The target is UPF0122 protein HMPREF9630_02027, from Peptostreptococcaceae.

Target sequence: MEIKKILEINELLDIYGDLLTVKQRQVMNLYYEEDLSLGEISEELNVSRQAVYDTAKKSEQLLYSYEKSLGVRNTGLKNKNFKEKLIAYLISFEDKYSNSLTQDELIDIKKITEFCKESLI

Starting antibody Fv, with each chain numbered sequentially: VH: QVQLVQSGAEVKKPGSSVKVSCKASGYTFTDYSISWVRQAPGQGLEYLGYINPASGTTNYNDKFKGRVTITADKSTSTAYMELSSLRSEDTAVYYCARGRKTNRPSGFYVWGQGTMVTVSS VL: DVVMTQSPLSLPVTLGQPASISCRSSQSLVSPNGPRLLYWFQQRPGQSPRRLIYKASKRFYGVPDRFSGSGSGTDFTLKISRVEAEDVGVYYCMQSLQTPPTFGQGTKLEIK

Folding the sequences together gives this model.
């Protein structure tokens, strides 16, 4: 299983996990957070291996469906990228014009940069 | 019935090497990483490195750079850790542990029984 | 490397009383979008370590509910609401947010 998928599902569980049933969330926690195999989950929960697999696959499909409809993860990624770009532009601006900015202007740029670092995401 | 069974205790002289085995059973060996951790007598735990058995990808703690080699044999579901240029401070119990389904050394769910390695003149 | 500092290193407790173990990291363990990668392990005398807590506060399946974890950033706590005889052993915190994963020194819990 690819690292990218595991990290993605973990993010979706953080965002949408409460929309899953208790059983679905339990199976997904055991599989994606506690790293149990399907066989281990089957043994711990006293259900068939196929039932564990079906529950996990349905839960994955639900999580992707929620993200397709709601886009909360995608919006969060866009906000993070915007914040990173904005901070980079502010630092570049300060570096480029440091010799022509007054002390007060430099202080103002640093205040804006720190506000961006503390806000959003 | 997930198990990690390690090879037996070893007594070694300074400057030599030791190779500890870790045989996995009860799960699909290539689905999980294997990490190695040691514990000197009366001391805490220290990470050595890990292997992804599917790809052969390894990562090592820089503290042991050049002295530790971790390998895996898919046909026998066995991981190995070799520590060279042994010193007296390498005296410890060496554990293997099943890591996460990713190539990250975290989520140590199942631990082997430990292998005592004693380095003395 | 991230240094994990536990206190106390020795914790004598009366049977049935609460216990509290502190773990401090040299760097923040909170990621912008992710759960904390802070674990607690229990090592009973003569045994291999056993998983107790993940994400700083979540119990692994099968761990008794008298164990609880809390904390964020650099300060984390493991609590046992009522210590039982089977709880004797050494407790370790571990971070795995940054490579290499690093462990605290351990806290030895003993019954008075």

Every structure and binding outcome described here comes from computation, not from laboratory measurement.

## Trial 1: Two loops together

Heavy-chain K101 touches target Y31, D35 and L36, heavy-chain N103 rests on target I3, and light-chain Y61 meets target L30, E34, E44 and L45. What follows from heavy-chain K to R at position 101 and N to S at position 103, plus light-chain Y to H at position 61?

Result: Predicted binding is about the same, and the parent sequence stays. The arginine adds a salt bridge to target D35, the serine loses steady contact, and the histidine occupies much of the tyrosine's site. Gains and losses may cancel.

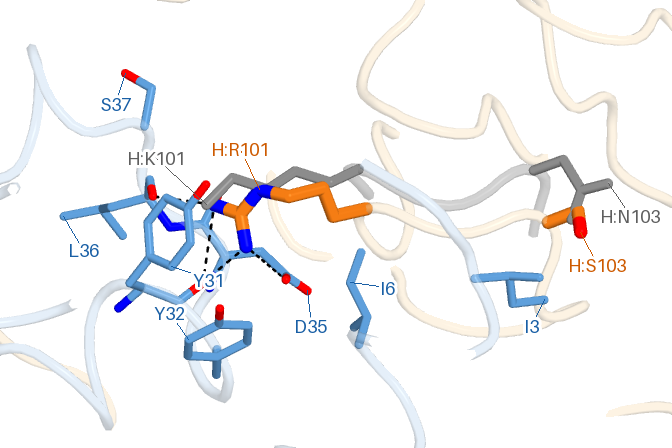
Heavy-chain K to R at position 101 and N to S at position 103 (old gray, new orange), near target I3, Y31 and D35 (blue). The close-ups each come from a single predicted structure, whose polar contacts are dashed; the text goes by what most predictions agree on, which may be fewer bonds.

## Trial 2: Light-chain 55

Light-chain K55 forms salt bridges with target D14 and E33. How does K to I at position 55 fare?

Result: The modelled interaction gets much weaker, and the change is dropped. No reliable binding arrangement emerges, but isoleucine probably leaves these acids without a charged partner.

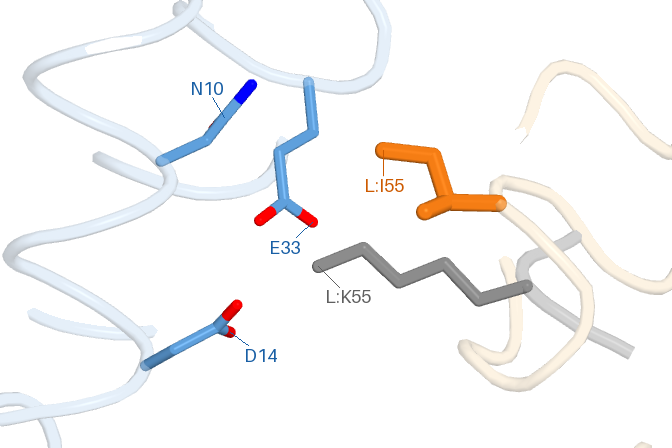
Light-chain K to I at position 55, with target N10, D14 and E33.

## Trial 3: Light-chain 54

Light-chain Y54, a framework residue, lies against target E33 and E34 and hydrogen-bonds to E33. What does Y to N at position 54 do?

Result: Predicted binding is far weaker, so tyrosine stays. The variant cannot be placed with confidence. Asparagine can hydrogen-bond, but presumably lacks the ring's reach and packing surface.

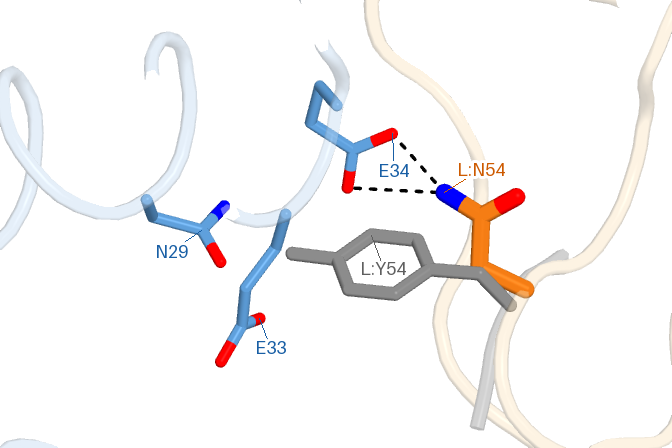
Light-chain Y to N at position 54, with target N29, E33 and E34.

## Trial 4: Heavy-chain 98

Heavy-chain R98, in CDR-H3, hydrogen-bonds to the backbone of target D35 and pairs with target E40. What happens with R to H at position 98?

Result: The change is computed to be strongly unfavorable and is discarded. The geometry is uncertain, though histidine, shorter and mostly uncharged, seems unlikely to serve both partners.

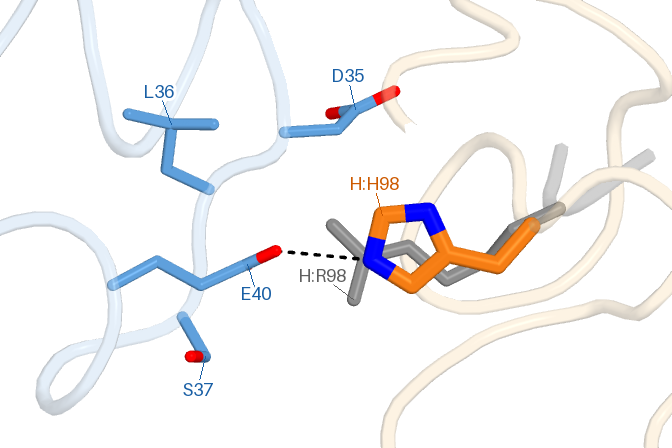
Heavy-chain R to H at position 98, near target D35 and E40.

## Trial 5: Two glycines

Light-chain Y54 covers target E33 and E34, while light-chain Y61 sits against target L30, E44 and L45. What if we combine Y to G at position 54 with Y to G at position 61?

Result: Predicted binding is much weaker, with no dependable structure, and neither change is kept. Lost packing and a looser backbone are plausible causes, but the positions cannot be judged separately.

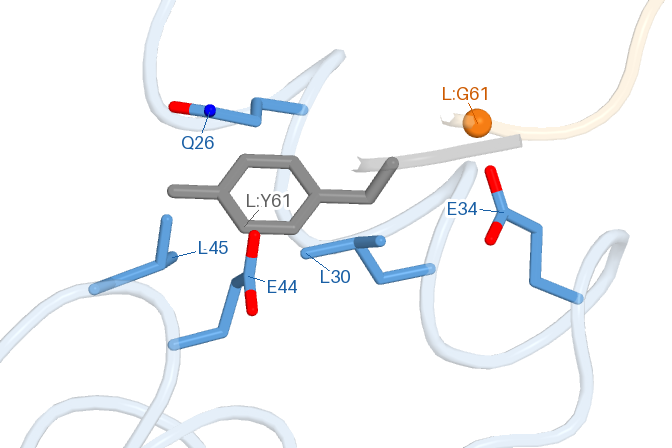
Light-chain Y to G at position 61, with target L30, E44 and L45.

## Trial 6: Neighboring basic residues

Light-chain Y54 touches target E33 and E34, and light-chain K55 pairs with target D14 and E33. How do these acids receive Y to K at position 54 and K to R at position 55?

Result: The modelled interaction gets weaker, and the parent sequence stands. The new contacts are uncertain, but added positive charge apparently does not make up for what is removed.

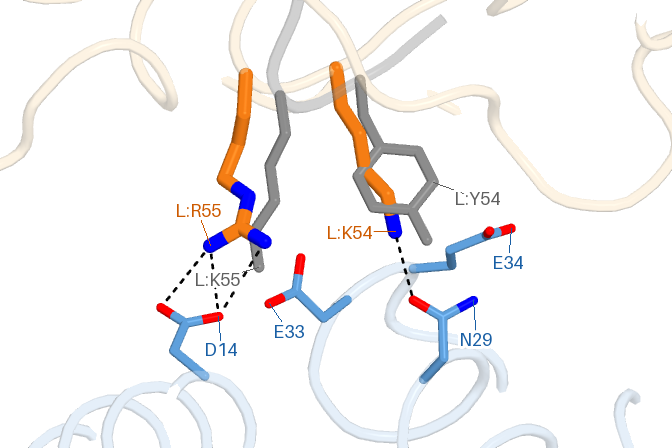
Light-chain Y to K at position 54 and K to R at position 55, near target D14, E33 and E34.

## Trial 7: Light-chain 33

Light-chain N33, in CDR-L1, only grazes target D14. What comes of N to K at position 33?

Result: Predicted binding hardly moves, and the change is not kept. The lysine merely brushes target K80, and heavy-chain R100 loses its hydrogen bond to the backbone of target Y32. Without an acidic partner, the new charge seems to add little.

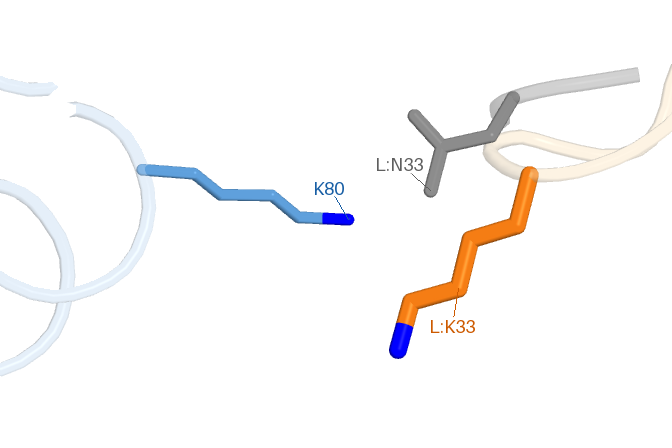
Light-chain N to K at position 33, near target K80, with the old binder overlaid on the new pose.

## Trial 8: A serine at light-chain 54

Light-chain Y54 offers its ring to target E33 and E34, and a hydrogen bond to E33. What should we expect from Y to S at position 54?

Result: This is computed to be unfavorable and is set aside. The missing ring is again the likely cause. With no trustworthy structure, contacts cannot explain why serine costs less than asparagine.

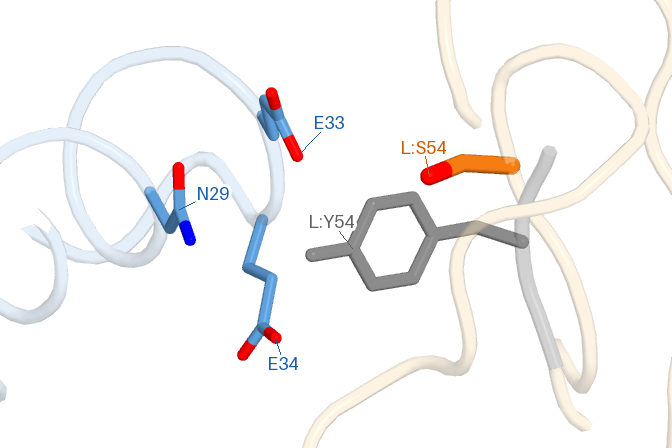
Light-chain Y to S at position 54, with target N29, E33 and E34.

## Trial 9: Light-chain 59

Light-chain R59 makes glancing contact with target E34. What is the effect of R to K at position 59?

Result: The modelled interaction is essentially unchanged, so the parent sequence remains. Lysine is just as peripheral, which probably explains the tolerance, although heavy-chain T102 loses its packing against target I3.

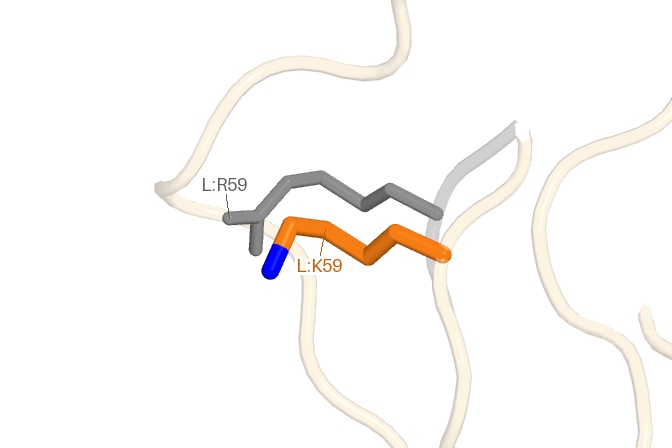
Light-chain R to K at position 59, with no target residue close enough to draw.

## Trial 10: Two serines

Light-chain N33 skims target D14, and light-chain Y61 rests on target L30, E44 and L45. Where do N to S at position 33 and Y to S at position 61 lead?

Result: Predicted binding is weaker, and both are dropped. The binder's placement is unclear. Losing the ring is the likelier cause, though neither change is tested alone.

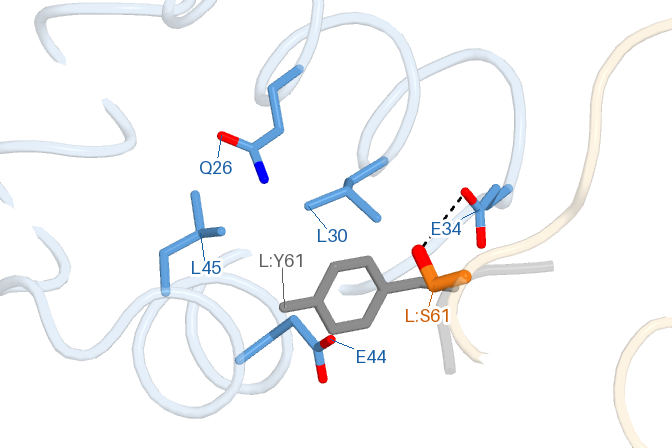
Light-chain Y to S at position 61, with target L30, E44 and L45.

## Trial 11: An amide at heavy-chain 98

Heavy-chain R98 links the backbone of target D35 with the charge of target E40. How does R to N at position 98 compare?

Result: The modelled interaction gets far weaker, with no convincing arrangement, and arginine stays. As with histidine, the loss suggests that length and positive charge matter here.

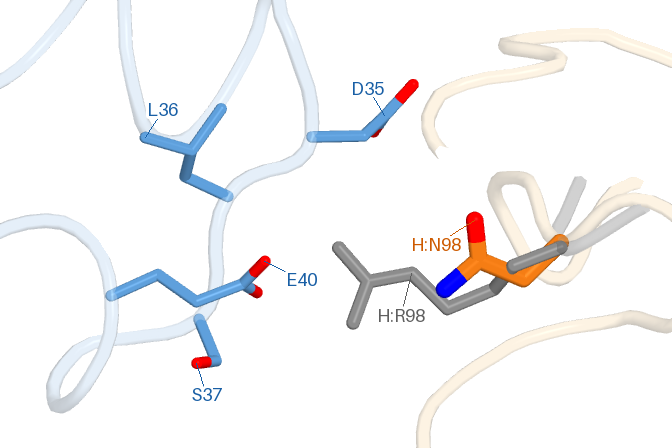
Heavy-chain R to N at position 98, overlaid on the earlier design's pose, near target D35 and E40.

## Trial 12: One change in each chain

Heavy-chain T102 lies against target I3 and I6, while light-chain P35 scarcely reaches target D14. What happens with heavy-chain T to G at position 102 and light-chain P to Y at position 35?

Result: Predicted binding is stronger, and this becomes the parent sequence. The glycine makes only faint contact. The tyrosine presses against target D14 and hydrogen-bonds to it, while light-chain K55 loses its salt bridge there. Heavy-chain R104 now meets target I3 and pairs with target D35. The tyrosine's contacts, a rearranged CDR-H3, or both could be responsible.

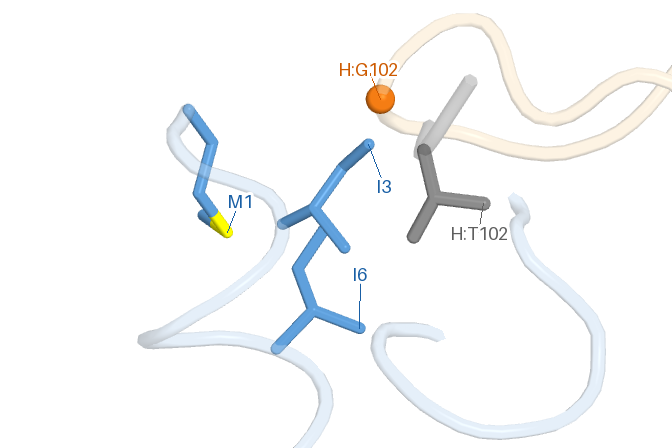
Heavy-chain T to G at position 102, with target M1, I3 and I6.

## Trial 13: Three loops together

Heavy-chain Y32 hydrogen-bonds to the backbone of target D35 and S37, heavy-chain Y109 rests on target E34 and D35, and light-chain N33 now grazes target E11. What about heavy-chain Y to N at position 32 and Y to K at position 109, with light-chain N to K at position 33?

Result: The combination is computed to be favorable, and all three carry forward. Heavy-chain N32 keeps little contact, heavy-chain K109 leans on target L36, and light-chain K33 forms a salt bridge with target E11, absent in trial 7. Light-chain R51 gains a hydrogen bond to the backbone of target E34, while light-chain Y54 and K58 lose their polar links to target E33. The new charge pair may help, but no single change can be credited.

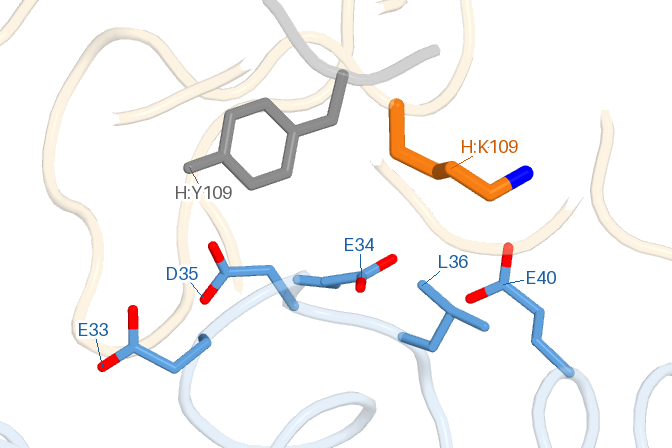
Heavy-chain Y to K at position 109, near target E34, D35 and L36.

## Trial 14: Heavy-chain 26 and 100

Heavy-chain G26 brushes target S37, and heavy-chain R100 pairs with target D35 and hydrogen-bonds to the backbone of target E33. What do G to P at position 26 and R to D at position 100 bring?

Result: Predicted binding is far weaker, and neither is retained. No reliable complex emerges. Repulsion between the aspartate and target D35 is plausible, though proline might also distort its loop.

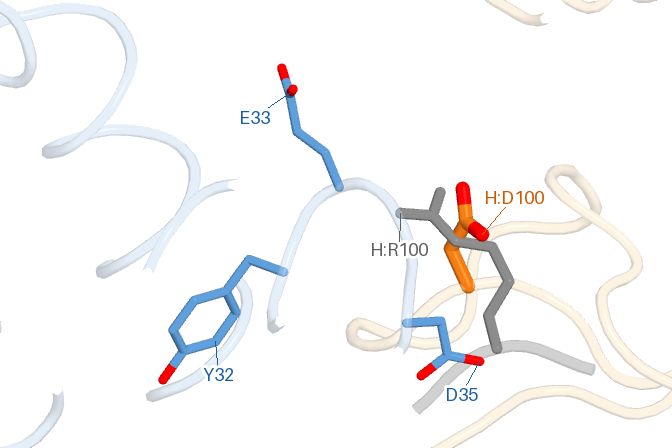
Heavy-chain R to D at position 100, with target Y32, E33 and D35.

## Trial 15: Heavy-chain 109

Heavy-chain K109 leans on target L36. What does K to R at position 109 do?

Result: The modelled interaction gets stronger, giving a new parent sequence. Arginine keeps that contact and adds salt bridges to target E40 and E44. Its longer reach and broader charged group probably engage acids that lysine misses.

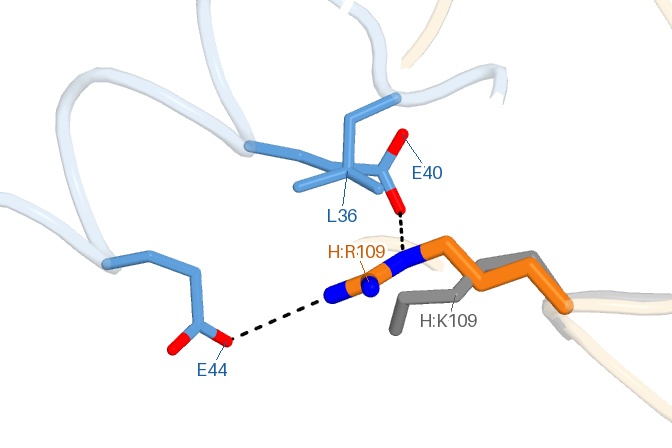
Heavy-chain K to R at position 109, with target L36, E40 and E44.

## Trial 16: Heavy-chain 104

Heavy-chain R104 lies against target I3 and pairs with target D35. How does R to F at position 104 fare?

Result: It is computed to be strongly unfavorable, so arginine stays. Phenylalanine still meets target I3, but the salt bridge disappears, and heavy-chain R100 and K101 lose contacts too. Light-chain Y54 and K58 regain their links to target E33, which apparently cannot offset the looser hold around target D35.

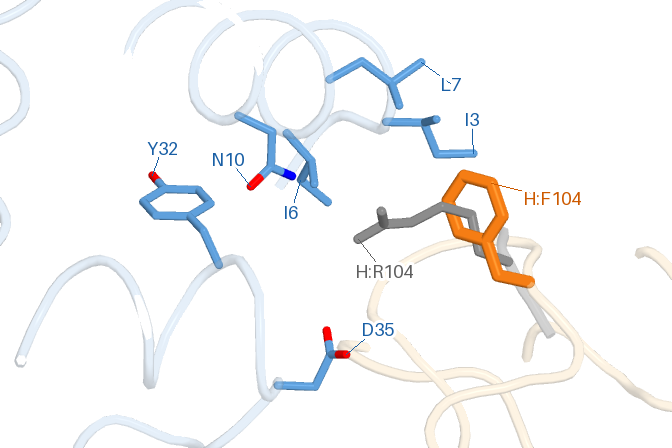
Heavy-chain R to F at position 104, near target I3, Y32 and D35.

## The resulting design

The best design comes from trial 15. Its predicted binding is far stronger than that of the starting antibody, and its interface is modelled with moderate confidence. It carries heavy-chain N32, G102 and R109, with light-chain K33 and Y35.

Final sequence: VH: QVQLVQSGAEVKKPGSSVKVSCKASGYTFTDNSISWVRQAPGQGLEYLGYINPASGTTNYNDKFKGRVTITADKSTSTAYMELSSLRSEDTAVYYCARGRKGNRPSGFRVWGQGTMVTVSS VL: DVVMTQSPLSLPVTLGQPASISCRSSQSLVSPKGYRLLYWFQQRPGQSPRRLIYKASKRFYGVPDRFSGSGSGTDFTLKISRVEAEDVGVYYCMQSLQTPPTFGQGTKLEIK

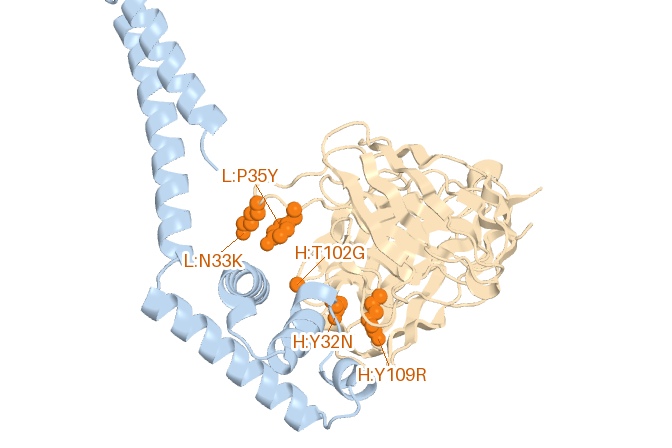
The final complex, with the target pale blue, the binder pale orange and side chains that differ from the start as orange spheres.

## What does this target want?

The predictions favor long, positive side chains aimed at particular acids. Heavy-chain R98, R100, K101 and R104 gather around the target loop at D35, while heavy-chain R98 and R109 reach target E40, and R109 also reaches target E44. Light-chain K55 pairs with target E33, and light-chain K33 with target E11.

They also favor aromatic packing: light-chain Y54 against target E33 and E34, and probably a ring at light-chain 61 near target L30 and E44. Light-chain Y35 suits target D14 in the model, though its benefit is seen only together with heavy-chain G102.

The predictions argue against short or neutral replacements for heavy-chain R98, hydrophobic ones for heavy-chain R104 or light-chain K55, removing the ring of light-chain Y54, and probably an acid at heavy-chain 100. Extra positive charge appears useful only where it can reach a partner.